# Mutating a nanobody against a Ktedonobacterales GST C-terminal domain-containing protein

A glutamine on one of the target's helices is the hub of this site, where the nanobody's CDR2 gathers to pack and form hydrogen bonds. The target is a GST C-terminal domain-containing protein from Ktedonobacterales. All structures and binding changes described here are computed, with nothing measured in the lab.

Target sequence: MDFEQGYRLTRQAWIDGVKAFHPTPKEAYILPWEKMSSWEQEAVKALYQHVRNIILPGLKEDIRISPEHGGYLVCSIWNVLMFQLLRDPKPSYVKHFNELDEWQQKTDIKMFEAIEATVLQEISLQR

Starting nanobody: QVQLQESGGGLVQPGGSLRLSCAASGTLSDVSALGWYRQAPGKERELVASIITEELPKYAESVEGRFTISRDNVKNTLYLQMNSLKPEDTAMYYCRDLRYGSWGQGTQVTVSS

Predicted starting complex, target first:
Amino acid sequence: MDFEQGYRLTRQAWIDGVKAFHPTPKEAYILPWEKMSSWEQEAVKALYQHVRNIILPGLKEDIRISPEHGGYLVCSIWNVLMFQLLRDPKPSYVKHFNELDEWQQKTDIKMFEAIEATVLQEISLQR
Amino acid sequence: QVQLQESGGGLVQPGGSLRLSCAASGTLSDVSALGWYRQAPGKERELVASIITEELPKYAESVEGRFTISRDNVKNTLYLQMNSLKPEDTAMYYCRDLRYGSWGQGTQVTVSS
């Protein structure tokens, strides 16, 4: 699997979610991949890889996480990554899923669904 | 849940081309993994191509370089362009969402001289 496609799809799902769900989206929220800082790119890469590795065994056995629980997973992994990459992240960077605004909850779910789609594509064609 | 209906099959000579279409009855999610499957007589169904967005296609080794999958989210349609067809491509072809799987009736492709 070329993970580059997965990273970019995950970022695009964030961009698409912000555009679809945020009431007043700002350009800074939706910078394209090439305009992101290196630590933000590394965070997206790590997010993709961790979520993929967590769900892959279950998907091979036809066991799937609900979209809502997928949103929790994305949010939880992102929070871990913020502590790893920023040391002392701002409280706004590490909110629990239930503390997020609705647009962000929906966007985290969309990112999970994008990652899940790549894993389904991977395992279905390897057969 | 979206229903998908196949069309565009037919009889074609070896080396020929066909374009299959798959019309969706509802809105396709931009993160859906969609695919074309085929089933030859006496064989199991196999996935031959899949696509997630308009830009992330993947192919089975047996058809790579000859088949092209695409999707048009404005028309809610999935396509399979099949070039350089061989007798072993003869099968019933089906389109389906990889997550949510009911099978349609399919469209027959027959490659014969």

Numbering is sequential along each chain and follows no antibody scheme. The hub is target Gln121, met by binder Ser50, Ile52, Leu56 and Lys58. Binder Val31 and Ala33 in CDR1 cover the target helix from Glu113 to Ala117, CDR3 reaches target Leu120 and Arg64, and framework Leu47 lies against target Ser124 and Leu125. Each trial mutates the current lead, initially this nanobody, and is compared with it.

## Trial 1: p.Arg99Tyr

With p.Arg99Tyr in CDR3, predicted affinity is much lower. Binder Arg99 forms a salt bridge with target Glu116 and a hydrogen bond to the Glu113 backbone, despite lying near the target's positive Arg64. The tyrosine variant cannot be placed reliably. Removing the charge may cost more in attraction than it saves in repulsion.

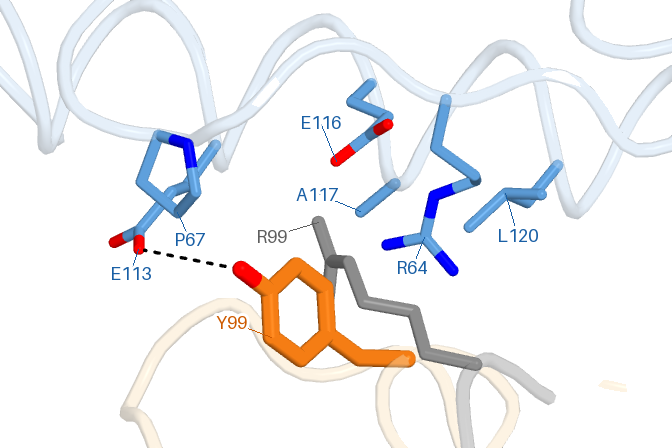
The p.Arg99Tyr site, with the old side chain gray, the new one orange and target residues, including Arg64, Glu113 and Glu116, blue. Only one of the repeated predictions is pictured each time, with dashes for its possible hydrogen bonds; only those that persist from model to model count as bonds in the text.

## Trial 2: p.Asp30Leu

The CDR1 mutation p.Asp30Leu comes out far behind in the prediction. The aspartate pairs with target Lys110 while sitting near the like-charged target Asp16. Leucine yields no dependable complex, perhaps because a hydrophobic side chain suits neither charged neighbour.

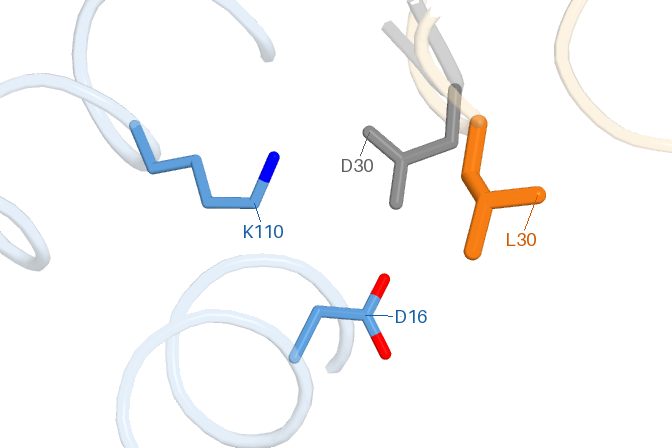
The p.Asp30Leu site beside target Asp16 and Lys110.

## Trial 3: p.Ile51Tyr and p.Ile52Tyr

Together, p.Ile51Tyr and p.Ile52Tyr in CDR2 are expected to reduce affinity sharply. Binder Ile51 only grazes the target, whereas Ile52 nestles among target Leu9, Ala117, Thr118 and Gln121. The variant's placement is uncertain. A ring may be too large for the space around Ile52, although either mutation could be responsible.

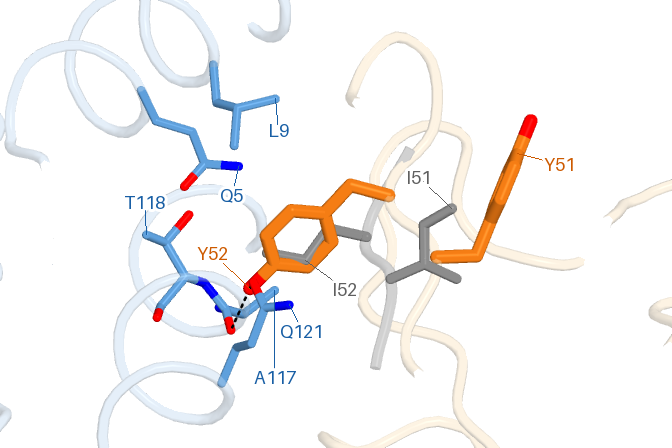
Mutations p.Ile51Tyr and p.Ile52Tyr with target Leu9, Ala117, Thr118 and Gln121.

## Trial 4: p.Asp30Ser and p.Tyr59Phe

Predicted binding is improved by p.Asp30Ser in CDR1 with p.Tyr59Phe in CDR2, and both enter the current lead. Serine trades the salt bridge to target Lys110 for a hydrogen bond and removes the negative charge near target Asp16. Binder residue 59 skims target Leu125 before and after, while binder Glu55 gains a backbone hydrogen bond to target Gln5. Relieving repulsion while staying polar could explain the contrast with leucine, but serine is not tested alone.

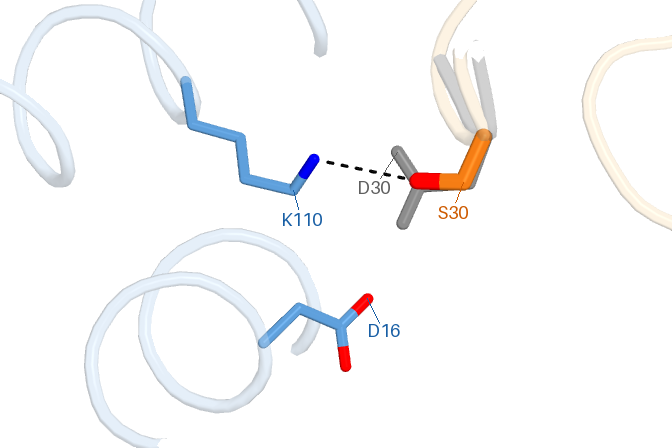
The p.Asp30Ser site with target Asp16 and Lys110.

## Trial 5: p.Lys58Val

Predicted affinity is far lower after p.Lys58Val in CDR2. Valine still rests against target Gln121 and Leu125, and binder Ser50 and Leu98 add packing on that glutamine. However, backbone hydrogen bonds from binder Glu55 to target Gln5 and from binder Leu56 to target Gln121 disappear. The branched valine may shift the neighbouring backbone.

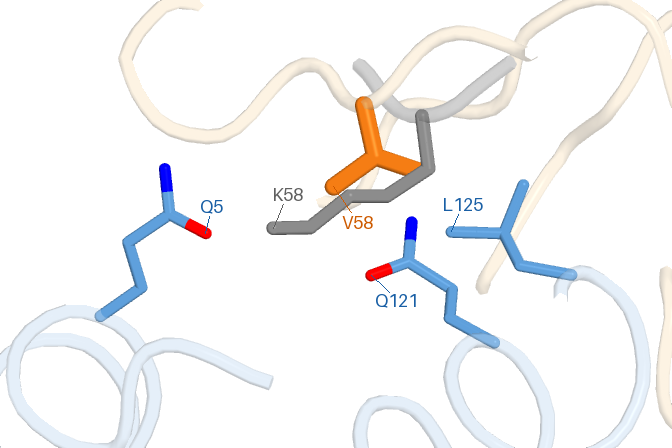
The p.Lys58Val site near target Gln5, Gln121 and Leu125.

## Trial 6: p.Val31Ile

Adding one carbon through p.Val31Ile in CDR1 reduces predicted binding. Valine lies against target Glu113 and Ala114, whereas isoleucine meets target Lys110 instead. In this background, the larger side chain seems not to settle into the same spot.

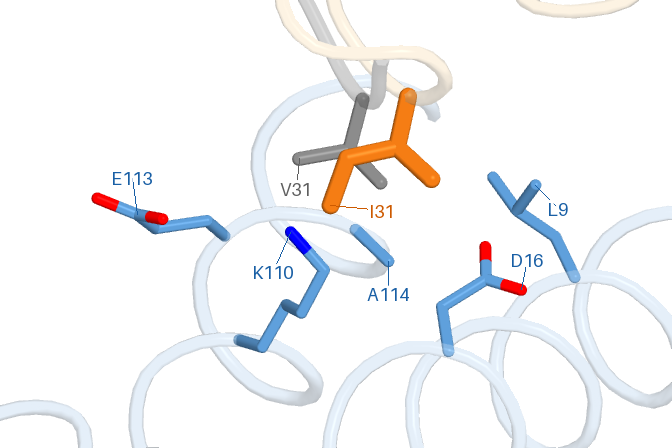
The p.Val31Ile site with target Lys110, Glu113 and Ala114.

## Trial 7: p.Arg99His

The variant carrying p.Arg99His comes out behind in the prediction. In the current lead, arginine forms salt bridges with target Glu113 and Glu116. Histidine keeps the backbone hydrogen bond to target Arg64 and packs along the helix, but loses the salt bridges. Its shorter, mostly neutral side chain probably serves this acidic patch less well.

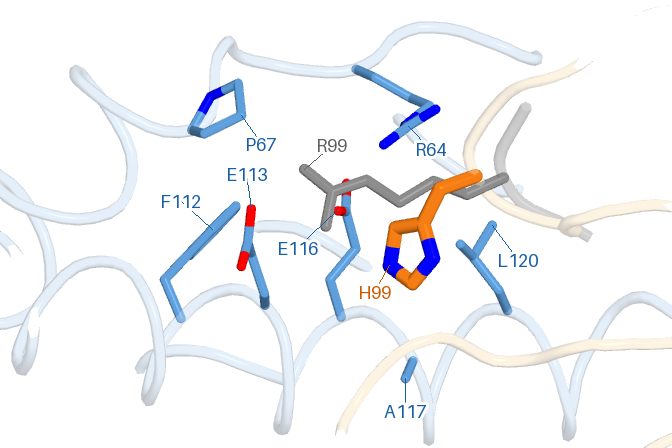
The p.Arg99His site among target Arg64, Glu113, Glu116 and Leu120.

## Trial 8: p.Val31Ile and p.Arg99Val

Combining p.Val31Ile with p.Arg99Val lowers predicted affinity greatly. Both original residues contact target Glu113, and valine cannot reproduce arginine's charge pairing. No trustworthy arrangement emerges, so the loss cannot be traced to particular new contacts.

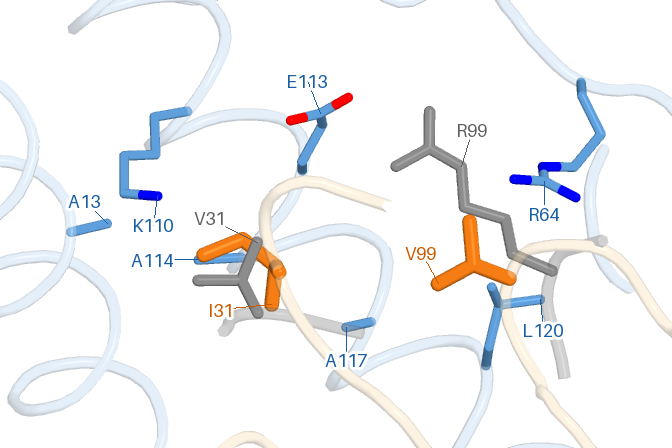
Mutations p.Val31Ile and p.Arg99Val with target Arg64, Glu113, Ala114 and Leu120.

## Trial 9: p.Gly101Lys

The CDR3 mutation p.Gly101Lys is expected to enhance affinity and joins the current lead. Glycine makes no consistent contact, but lysine reaches Asp62 in a target loop, packing against it and forming a salt bridge. This apparently outweighs losses elsewhere: binder Arg99 gives up its backbone hydrogen bond to target Arg64 and its salt bridge with target Glu116, and binder Glu55 loses its bond to target Gln5.

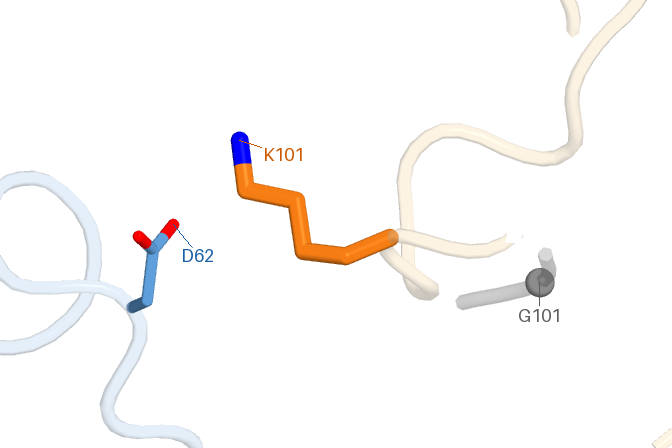
The p.Gly101Lys site and target Asp62, with the old binder overlaid on the new pose.

## Trial 10: p.Ile51Gln and p.Ile52Asp

With p.Ile51Gln and p.Ile52Asp, predicted binding is severely reduced. The complex is too uncertain to interpret. Burying a charge where binder Ile52 meets target Leu9 and Ala117 would plausibly be costly, although replacing binder Ile51 might also disturb CDR2.

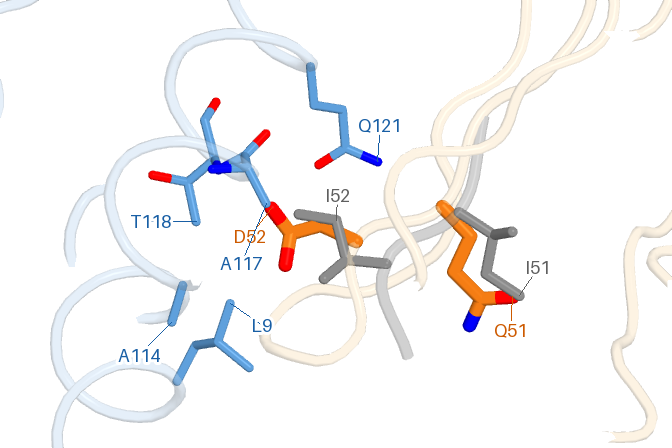
Mutations p.Ile51Gln and p.Ile52Asp overlaid on the earlier design's pose, with target Leu9, Ala117, Thr118 and Gln121.

## Trial 11: p.Val31Ile

When p.Val31Ile is repeated in the current lead, now carrying Lys101, predicted binding is essentially unchanged, and the mutation is not kept. This time isoleucine preserves valine's packing against target Glu113 and Ala114. The contrast with trial 6 suggests that a mutation's effect depends on the rest of the binder.

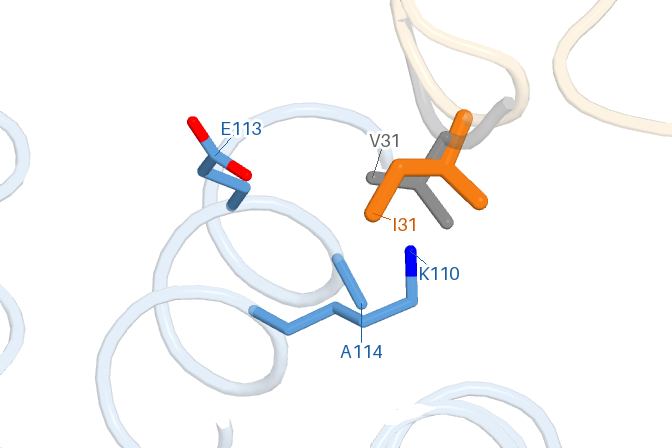
The p.Val31Ile site alongside target Lys110, Glu113 and Ala114.

## Trial 12: p.Leu98Asn

In CDR3, p.Leu98Asn brings a large drop in predicted affinity. Binder Leu98 makes a hydrophobic contact with target Leu120, and the asparagine variant finds no convincing position on the target. A polar amide is probably a poor partner for that leucine.

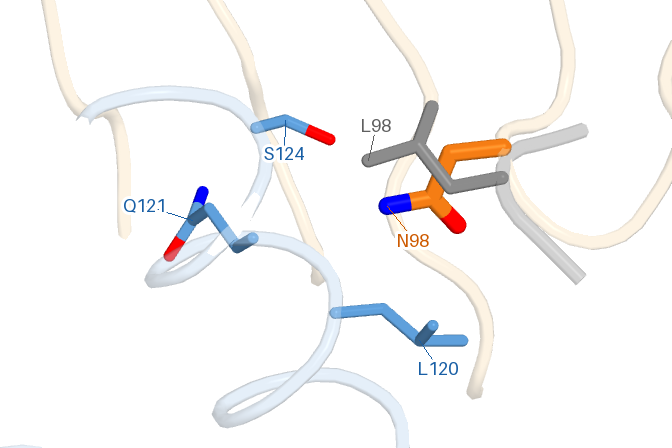
The p.Leu98Asn site with target Leu120, Gln121 and Ser124.

## Trial 13: p.Pro57Thr

The CDR2 mutation p.Pro57Thr comes out ahead in the prediction and is carried forward. Proline and threonine each only brush target Gln121, so the contacts do not explain the gain. Releasing proline's backbone constraint is one possible cause.

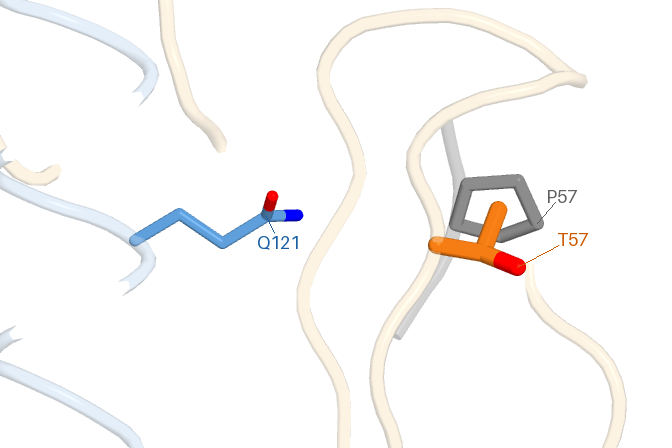
The p.Pro57Thr site next to target Gln121.

## Trial 14: p.Leu56Tyr and p.Lys101Asn

Pairing p.Leu56Tyr in CDR2 with p.Lys101Asn in CDR3 is expected to reduce affinity substantially. Tyrosine extends leucine's packing on target Gln5 and Leu9 to Thr118 and Gln121, but loses the backbone hydrogen bond to Gln121. Asparagine lets go of target Asp62. Other contacts rearrange, including a new hydrogen bond from binder Tyr37 to target Ser124. These gains seem not to compensate, and the two mutations' effects cannot be separated.

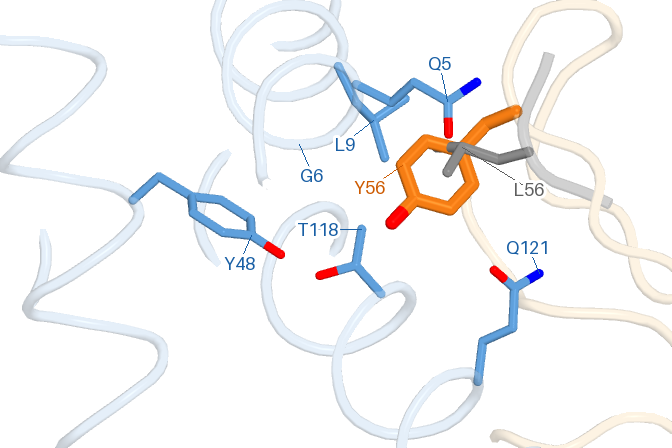
The p.Leu56Tyr site among target Gln5, Leu9, Thr118 and Gln121.

## Trial 15: p.Thr57Asp and p.Arg99Ala

Predicted affinity is lower with p.Thr57Asp and p.Arg99Ala. Binder residue 57 remains at the margin of the interface. Alanine still touches target Arg64 and removes the like-charge pairing, but no longer reaches target Leu120, while binder Leu47 loses target Leu125. Reduced packing may be the cause, though the new aspartate could contribute.

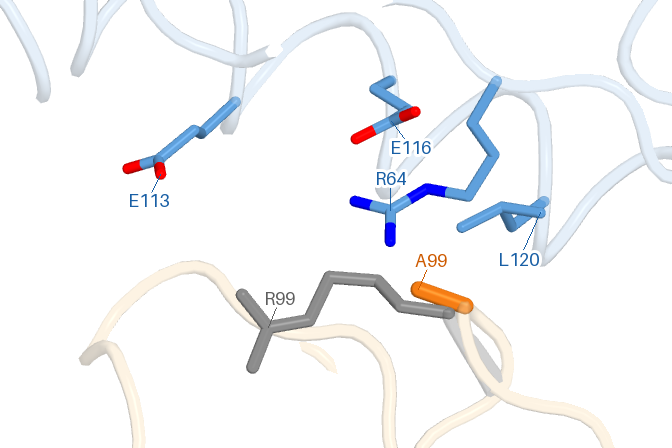
The p.Arg99Ala site with target Arg64, Glu113, Glu116 and Leu120.

## Trial 16: p.Glu55Tyr and p.Arg99Trp

The combination of p.Glu55Tyr in CDR2 and p.Arg99Trp falls far behind in the prediction. Binder residue 55 hardly meets target Gln5 in either form. Tryptophan retains packing on target Arg64 and Leu120 and adds Leu59 and Asp62, but binder Leu98 shifts from target Leu120 to Ser124. The bulky ring may displace its neighbour, although this pair does not isolate its effect.

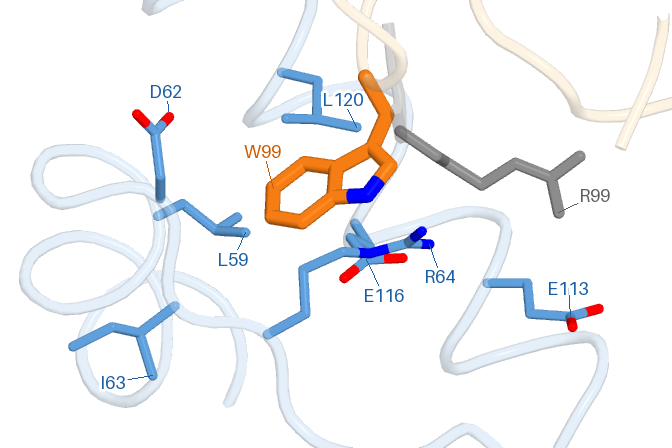
The p.Arg99Trp site with target Leu59, Asp62, Arg64 and Leu120.

## Trial 17: p.Ser30Trp and p.Ile52Glu

Predicted binding is greatly reduced by p.Ser30Trp with p.Ile52Glu. Binder Ser30 now has only a glancing contact with target Lys110, while binder Ile52 remains packed among target Leu9, Ala117, Thr118 and Gln121. The variant has no reliable binding geometry. A buried charge at position 52 is a plausible cause, as is bulk at position 30.

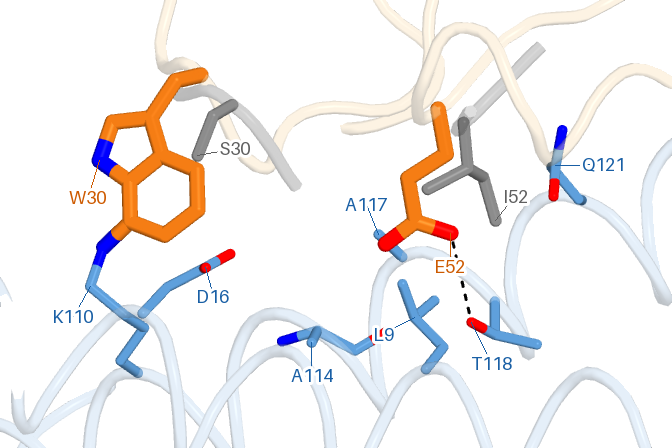
Mutations p.Ser30Trp and p.Ile52Glu with target Leu9, Lys110, Ala117 and Gln121.

## The design with p.Asp30Ser, p.Pro57Thr, p.Tyr59Phe and p.Gly101Lys

The best design overall is the one from trial 13. Its predicted affinity is much higher than the starting nanobody's, and its interface is modelled with confidence.

Final nanobody: QVQLQESGGGLVQPGGSLRLSCAASGTLSSVSALGWYRQAPGKERELVASIITEELTKFAESVEGRFTISRDNVKNTLYLQMNSLKPEDTAMYYCRDLRYKSWGQGTQVTVSS

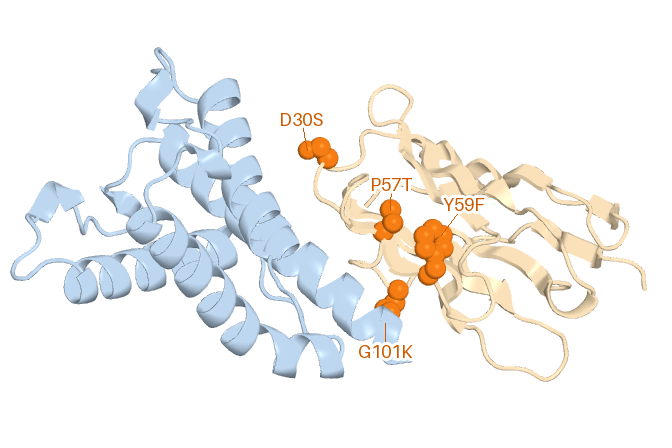
The whole final complex, with the target pale blue, the binder pale orange and side chains that differ from the start as orange spheres.

## What this target wants from a binder

The predictions favor compact hydrophobic side chains along the target helix: binder Val31 against Glu113 and Ala114, Ala33 against Ala117, Ile52 between Leu9 and Gln121, Leu98 against Leu120, and Leu47 against Ser124 and Leu125. Around target Gln121, they favor a CDR2 that keeps the Ser50 hydrogen bond, the Leu56 backbone hydrogen bond and Lys58. The roles of binder Ala33, Leu47 and Ser50 rest on modelled contacts alone, since none is mutated.

At the edges, the predictions favor binder Lys101 opposite target Asp62, and Arg99 over every replacement tried, even beside target Arg64. A small, neutral, polar residue appears to suit binder position 30, with the caveat that serine arrives together with Phe59. Threonine is preferred to proline at binder position 57, for reasons the contacts do not reveal.

The predictions argue against asparagine at binder position 98, valine at 58, aromatic rings at 99 and large hydrophobic residues at 30. Charged or bulky residues at 52 also look unfavorable, though they are tested only in pairs. Extra packing is not enough to raise predicted affinity in the variants that lose the backbone hydrogen bond to target Gln121 or the leucine contact with target Leu120.